Reshaping a small helical binder for a Pontibacterium STAS domain

The surface covered by this binder was a mostly helical patch on a STAS domain-containing protein from Pontibacterium. Small alanines and other nonpolar residues lay there alongside an arginine, a histidine, a glutamine and threonines, offering both packing surfaces and polar partners.

The target sequence: MREFNLPESCTVVSVRGLHRQLTELAASQSDVSLNASNVTAIDAASLQTLTAFIIAQNQSGKKTIWTGCSATFTDAVSLLGLKEQLGLL

The starting binder, a 64-residue miniprotein: MVKYLKELYDQHKDDPDLLELLLEVNWVLAQTKEDKKIVREFVKKLEKKDPSAVKDVKKLIAAS

The predicted pose of the binder on its target:
Amino acid sequence: MREFNLPESCTVVSVRGLHRQLTELAASQSDVSLNASNVTAIDAASLQTLTAFIIAQNQSGKKTIWTGCSATFTDAVSLLGLKEQLGLL
Amino acid sequence: MVKYLKELYDQHKDDPDLLELLLEVNWVLAQTKEDKKIVREFVKKLEKKDPSAVKDVKKLIAAS
């Protein structure tokens, strides 16, 4: 299982880098653990990018789990209504 | 899910490469025919302004 730690700031300014890293993880065809414990800023573009990654992983039969979520991350997920799609119910 | 696409598109009108990335992401997010139609409408909108920017998202949609 590959581990991925989300950076402290996950916003539109950095979303290209986030997308590139997630695309490389998907190409490895591995189960992935995601850690959002350090996230202090996140926006809709980054959350959409994460959600698309998890959908693609599920379609490939790959497992994705969350090992940690900051309050900032959890609040943003709830505000955008993405709890179920991200597997955070 | 694609309901935020209009806001994000309007906020980033000056960055066609970012818009293309957002369209690819929202194509994957689109789970219904209606959501897919919305994404296609924004792809056409970007194509009118910058035809070269949509090449990759058009390939993704065609492969679906």

All structures and verdicts on binding here were computed, and none was checked by experiment.

At the start, the binder's second helix supplied much of the interface. Its L18 rested on target V12, L21 on target R16 and H19, and V25, V28 and L29 on the stretch from target Q48 to I55, while N26 hydrogen-bonded to target Q48. Each design was made from, and compared with, the best binder so far, called the parent sequence. Substitutions always refer to the binder.

The first design combined L8->I and D17->Q, and it ranked worse. L8, in the first helix, had only grazed target A45 and Q48, and D17, in the second, had grazed target R16. The variant had no reliable bound pose, so there were no new contacts to explain the result or separate the substitutions.

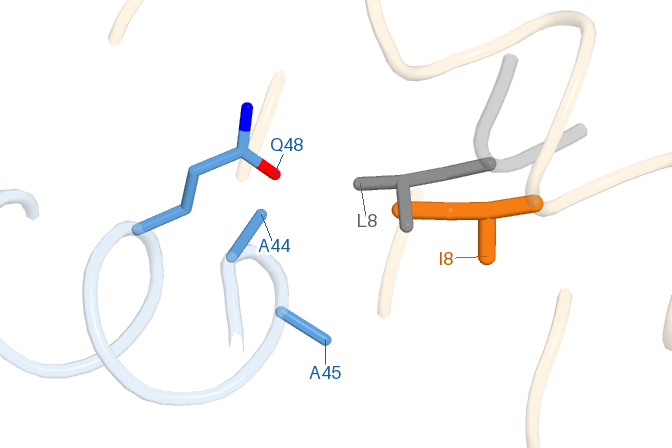
The L8->I substitution beside target A44, A45 and Q48, with the old side chain in gray, the new one in orange and target residues in blue. These views use one predicted model apiece and draw its polar contacts as dashes; the discussion ignores those that don't recur across predictions.

With M1->L and Y4->A, the modelled interface deteriorated. The terminal residue traded packing on target L82 for packing on Q48. In the first helix, Y4 had leaned on target L80, whereas the much shorter alanine kept no consistent contact. Binder N26 also lost its hydrogen bond to target Q48. Any of these changes could have contributed.

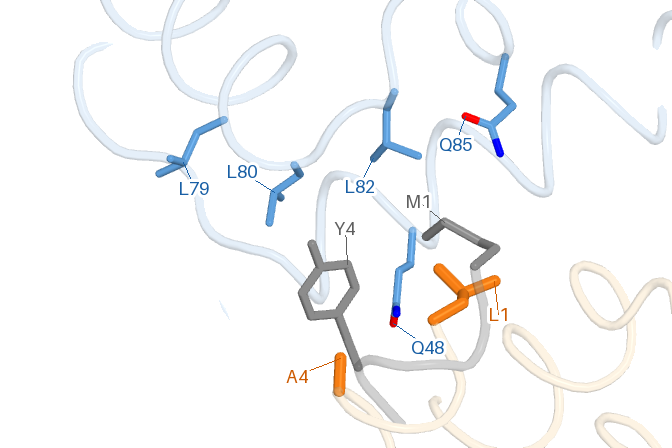
M1->L and Y4->A near target Q48, L80 and L82.

Pairing L8->S with L21->F was predicted to impair binding. Serine gave up the leucine's faint contacts, and the phenylalanine lay against target V15 and H19 instead of R16 and H19. Binder M1 and Y4 picked up contacts, but V25 left target T49 and V28 left target I55. The bulky ring may have shifted the second helix, although it was not tested alone.

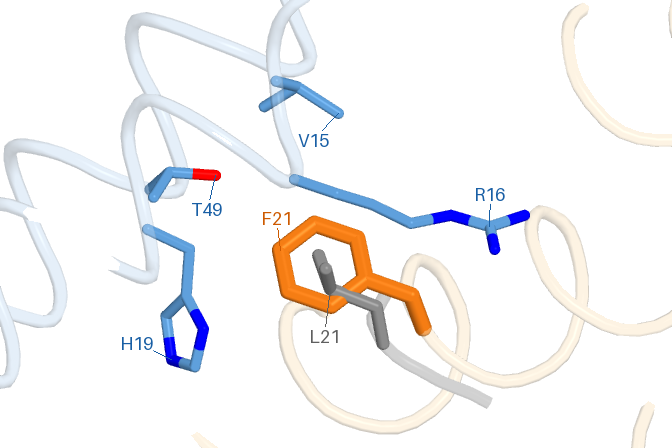
L21->F with target V15, R16, H19 and T49.

A design carrying L18->I and L22->E, both in the second helix, ranked far worse. L18 had packed against target V12, while L22 just reached target A45. No convincing complex emerged. Either the altered branching at 18 or the new charge at 22 could have disturbed this nonpolar stretch.

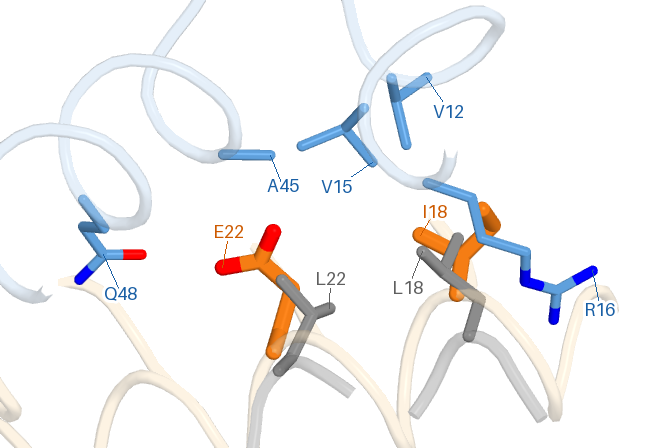
L18->I and L22->E among target V12, V15, R16 and A45.

Y4->R, on its own, was inferior by the score. Arginine still lay against target L80, as tyrosine had, but binder V28 lost contact with target I55. A flexible, charged chain may have been a poorer partner for leucine than an aromatic ring, though the contacts offered little explanation.

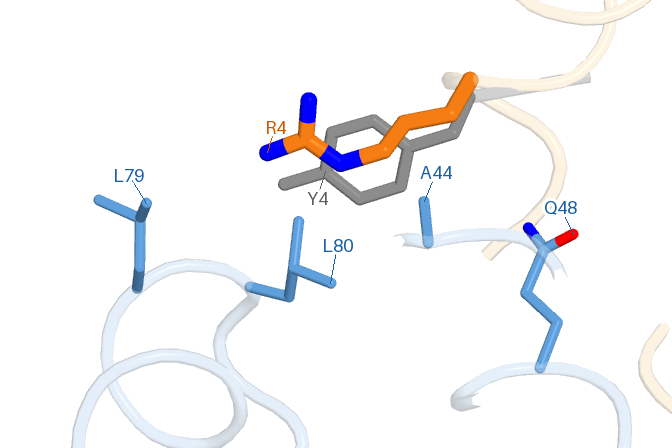
Y4->R next to target A44, Q48 and L80.

L18->D was predicted to impair binding severely. Leucine had covered target V12, and with aspartate the binder had no dependable placement. A short, charged side chain is a poor match for valine, and the nearby positive charge of target R16 apparently did not compensate.

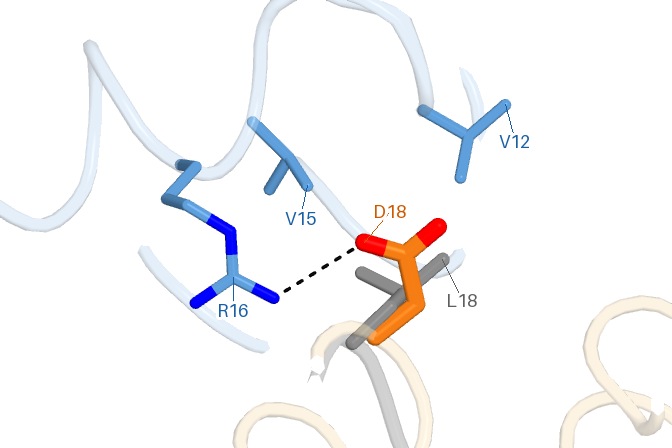
L18->D facing target V12, V15 and R16.

Next came V28->P, and the modelled interface improved. Valine had touched target A52 and I55, whereas proline kept only A52. The contacts did not explain the gain. Proline usually disrupts helices, but here, near the end of the helix's contact stretch, its compact ring may have favored a useful local shape. This design became the parent sequence.

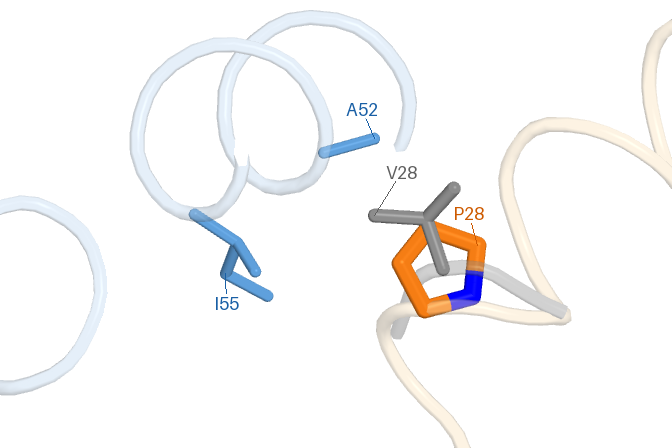
V28->P opposite target A52 and I55.

At the same position, P28->K ranked worse. Proline's packing on target A52 gave way to glancing contacts with A52 and I55. Those nonpolar residues offered nothing to lysine's charge, which probably made it a poor fit, and proline stayed.

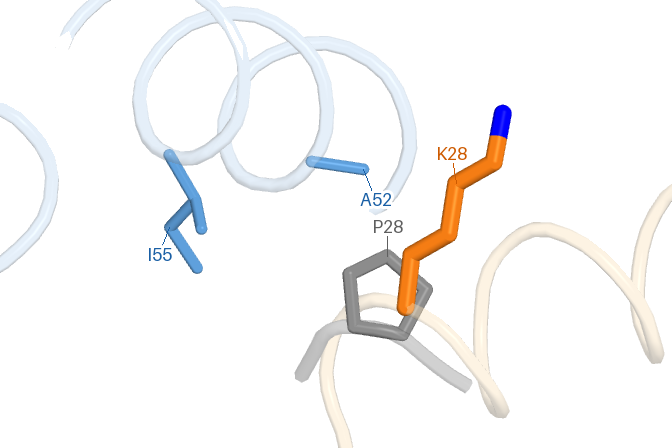
P28->K beside target A52 and I55.

The modelled interface deteriorated sharply with L22->S. Although the leucine had scarcely touched target A45, the serine variant could not be placed with confidence. So slight a contact hardly accounted for the loss. L22 may have supported the binder's own fold or the side chains around it, a job that a small polar residue would do badly.

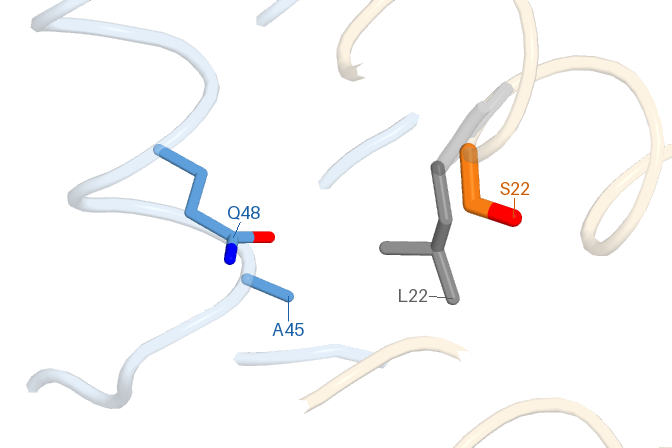
L22->S near target A45 and Q48.

Together, M1->N and L21->T were predicted to improve binding. In the parent sequence, M1 had packed on target Q48 and L82 and made a backbone hydrogen bond to Q48; asparagine only brushed target Q48 and Q85. Threonine kept the leucine's contacts with target R16 and H19. Binder D17 now packed on target R16 and V25 on target H19, while D15 lost its salt bridge to target R16 and P28 left target A52. A smaller residue at 21 might have let its neighbors approach, but neither substitution was isolated. Both were carried forward.

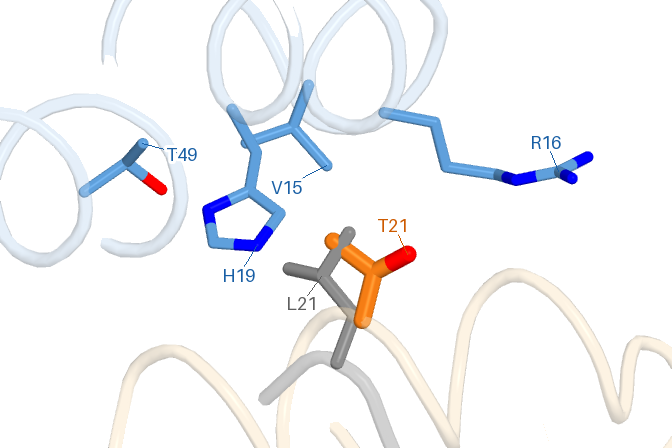
L21->T against target V15, R16, H19 and T49.

The double substitution E24->F and V25->F was far inferior by the score. In the second helix, E24 had hydrogen-bonded to target H19, and V25 had nestled against target H19, Q48 and T49. The variant yielded no trustworthy pose. It had lost a polar partner for the histidine and gained bulk at a central position, and either could have been responsible.

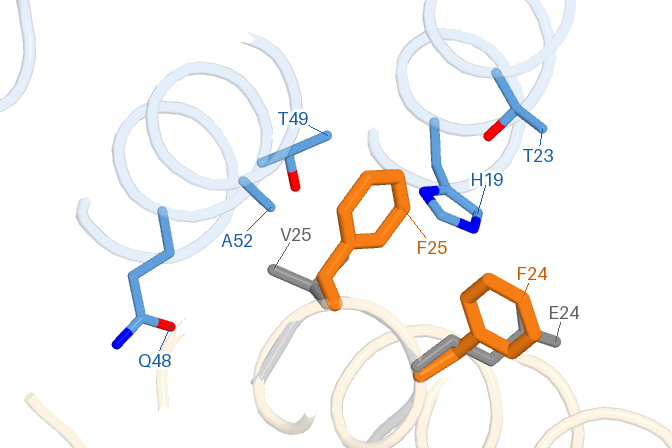
E24->F and V25->F, laid onto the pose of the parent sequence, with target H19, Q48, T49 and A52.

With L8->Y, the design ranked far better. By this stage the leucine packed on target A45. Tyrosine preserved that contact and added hydrogen bonds to target Q48 and the backbone of A45. Binder P28 also regained target A52, while Y4 left target L80. The ring probably covered the small alanine while carrying its hydroxyl within reach of polar partners. This became the new parent sequence.

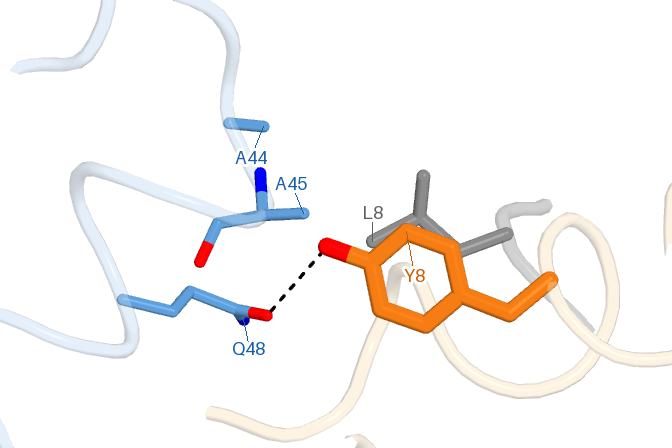
L8->Y alongside target A44, A45 and Q48.

Y8->I was predicted to impair binding greatly. Isoleucine still packed on target A45, but the tyrosine's hydrogen bonds disappeared. As with the original leucine, nonpolar contact alone seemed unable to match what tyrosine offered.

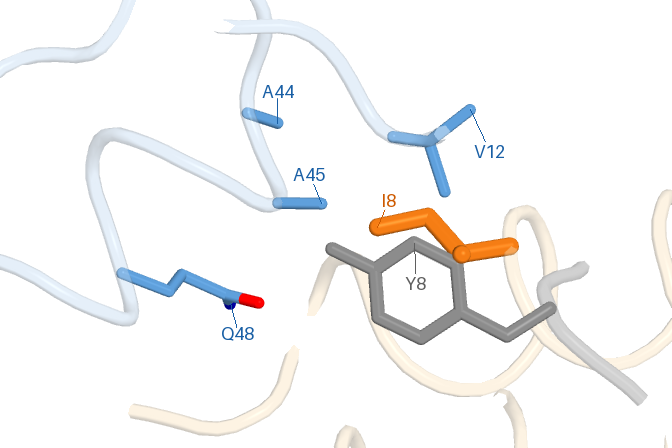
Y8->I with target V12, A44, A45 and Q48.

After L29->Y, the modelled interface deteriorated badly. Leucine had fitted against target Q48 and T51, and the tyrosine variant had no credible bound arrangement. The longer, rigid side chain may have been too large for this spot on the second helix.

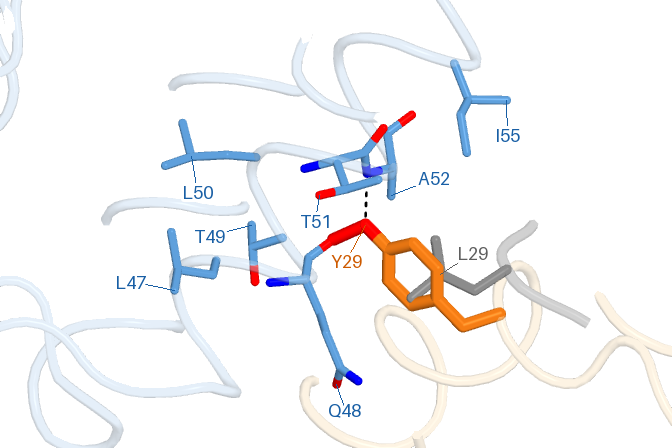
L29->Y near target Q48, T51, A52 and I55.

Combining L22->E with P28->V gave a design that ranked far worse. Valine reached target I55 as well as A52. Glutamate skimmed target A45 and Q48, where leucine had skimmed V12, V15 and A45. New contacts appeared, including a salt bridge from binder D17 to target R16, but binder Y4 left target A44, and Y8 lost its packing and backbone hydrogen bond at target A45. A charge at 22 may have unsettled the tyrosine, though undoing the proline could also have contributed.

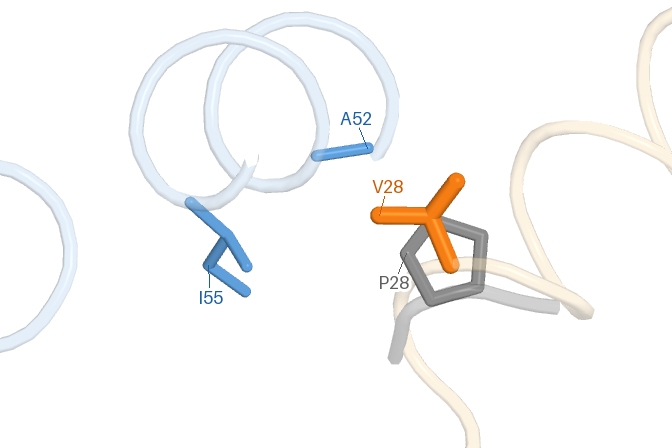
P28->V opposite target A52 and I55.

D17->E left predicted binding essentially unchanged. Glutamate retained the aspartate's packing on target R16 and added a salt bridge to it. Such pairs often bring little when water competes for the charges, which may have been the case here. The parent sequence was kept.

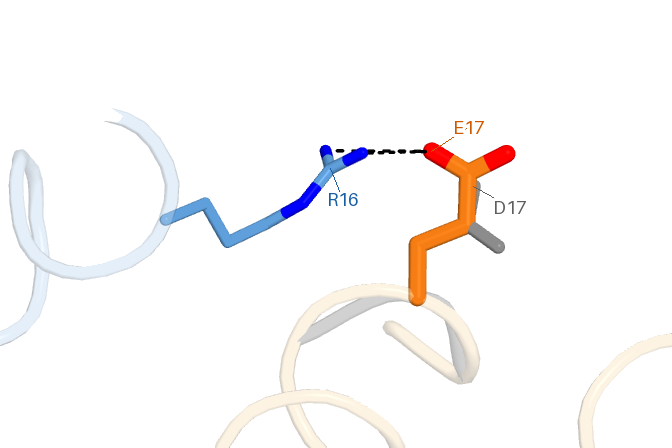
D17->E beside target R16.

L29->N proved far inferior by the score. In place of the leucine's packing, asparagine hydrogen-bonded to target T51 and to Q48, including its backbone. Meanwhile binder Y8 gained contact with target V12 but lost its hydrogen bond to target Q48. The new bonds apparently could not repay the loss of nonpolar packing, and they may have competed with the tyrosine for the glutamine.

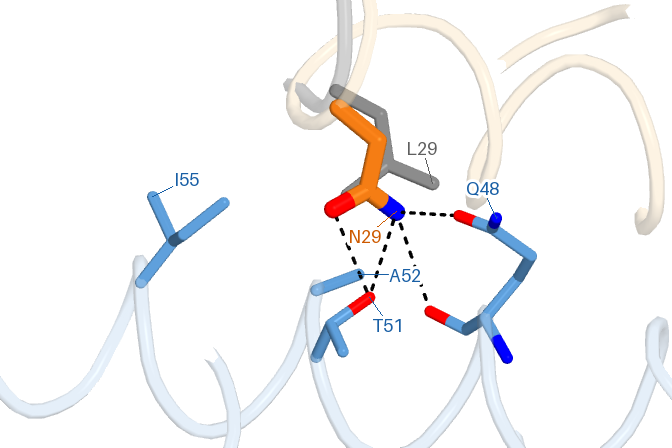
L29->N against target Q48, T51, A52 and I55.

D17->L ranked about level with the parent sequence. Leucine lay against target R16 just as aspartate had. Since both acidic residues and a nonpolar one fared alike, charge seemed to matter little here, and D17 remained.

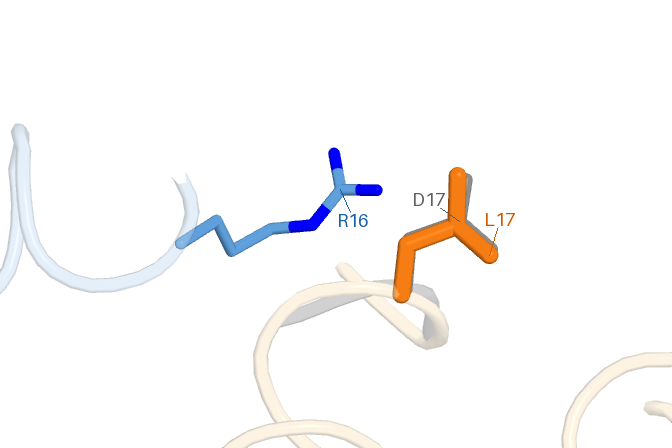
D17->L beside target R16.

Y4->D with L29->A was predicted to impair binding heavily. Y4 had packed on target A44, and L29 on target Q48 and T51; with both shortened, no reliable pose was found. The result agreed with earlier losses at each position, but could not be assigned to either.

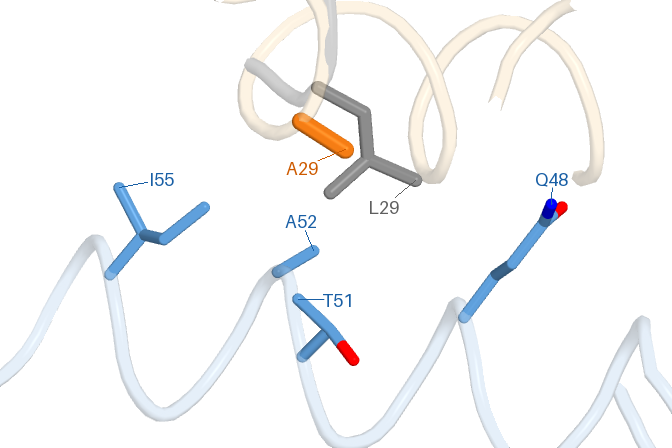
L29->A near target Q48, T51, A52 and I55.

The best design overall was the one that introduced Y8. It carried M1->N, L8->Y, L21->T and V28->P, ranked far better than the starting binder, and had a confidently predicted interface.

Its sequence: NVKYLKEYYDQHKDDPDLLETLLEVNWPLAQTKEDKKIVREFVKKLEKKDPSAVKDVKKLIAAS

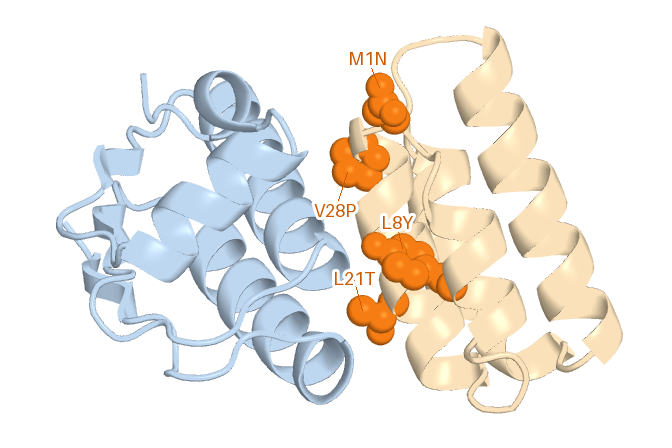
The whole final complex, with the target in pale blue, the binder in pale orange and side chains that differ from the start as orange spheres.

For this target, the predictions favored a tyrosine at binder position 8, covering target A45 and hydrogen-bonding to its backbone and to target Q48. They favored leucine at 18 against target V12, leucine at 29 against target Q48 and T51, and leucine at 22 despite its slight direct contact. Tyrosine was preferred at 4, and proline at 28 beside target A52. Binder T21, E24 and V25 gathered around target H19, and N26 hydrogen-bonded to target Q48, though their individual contributions were not established. Position 17, by target R16, accepted acidic or nonpolar side chains.

The predictions argued against polar or charged replacements for those leucines, tyrosine at 29, lysine at 28 and paired phenylalanines at 24 and 25. Extra hydrogen bonds or salt bridges were no guarantee of a better ranking; the favored design added its polar contacts at position 8 while keeping the nonpolar packing around them.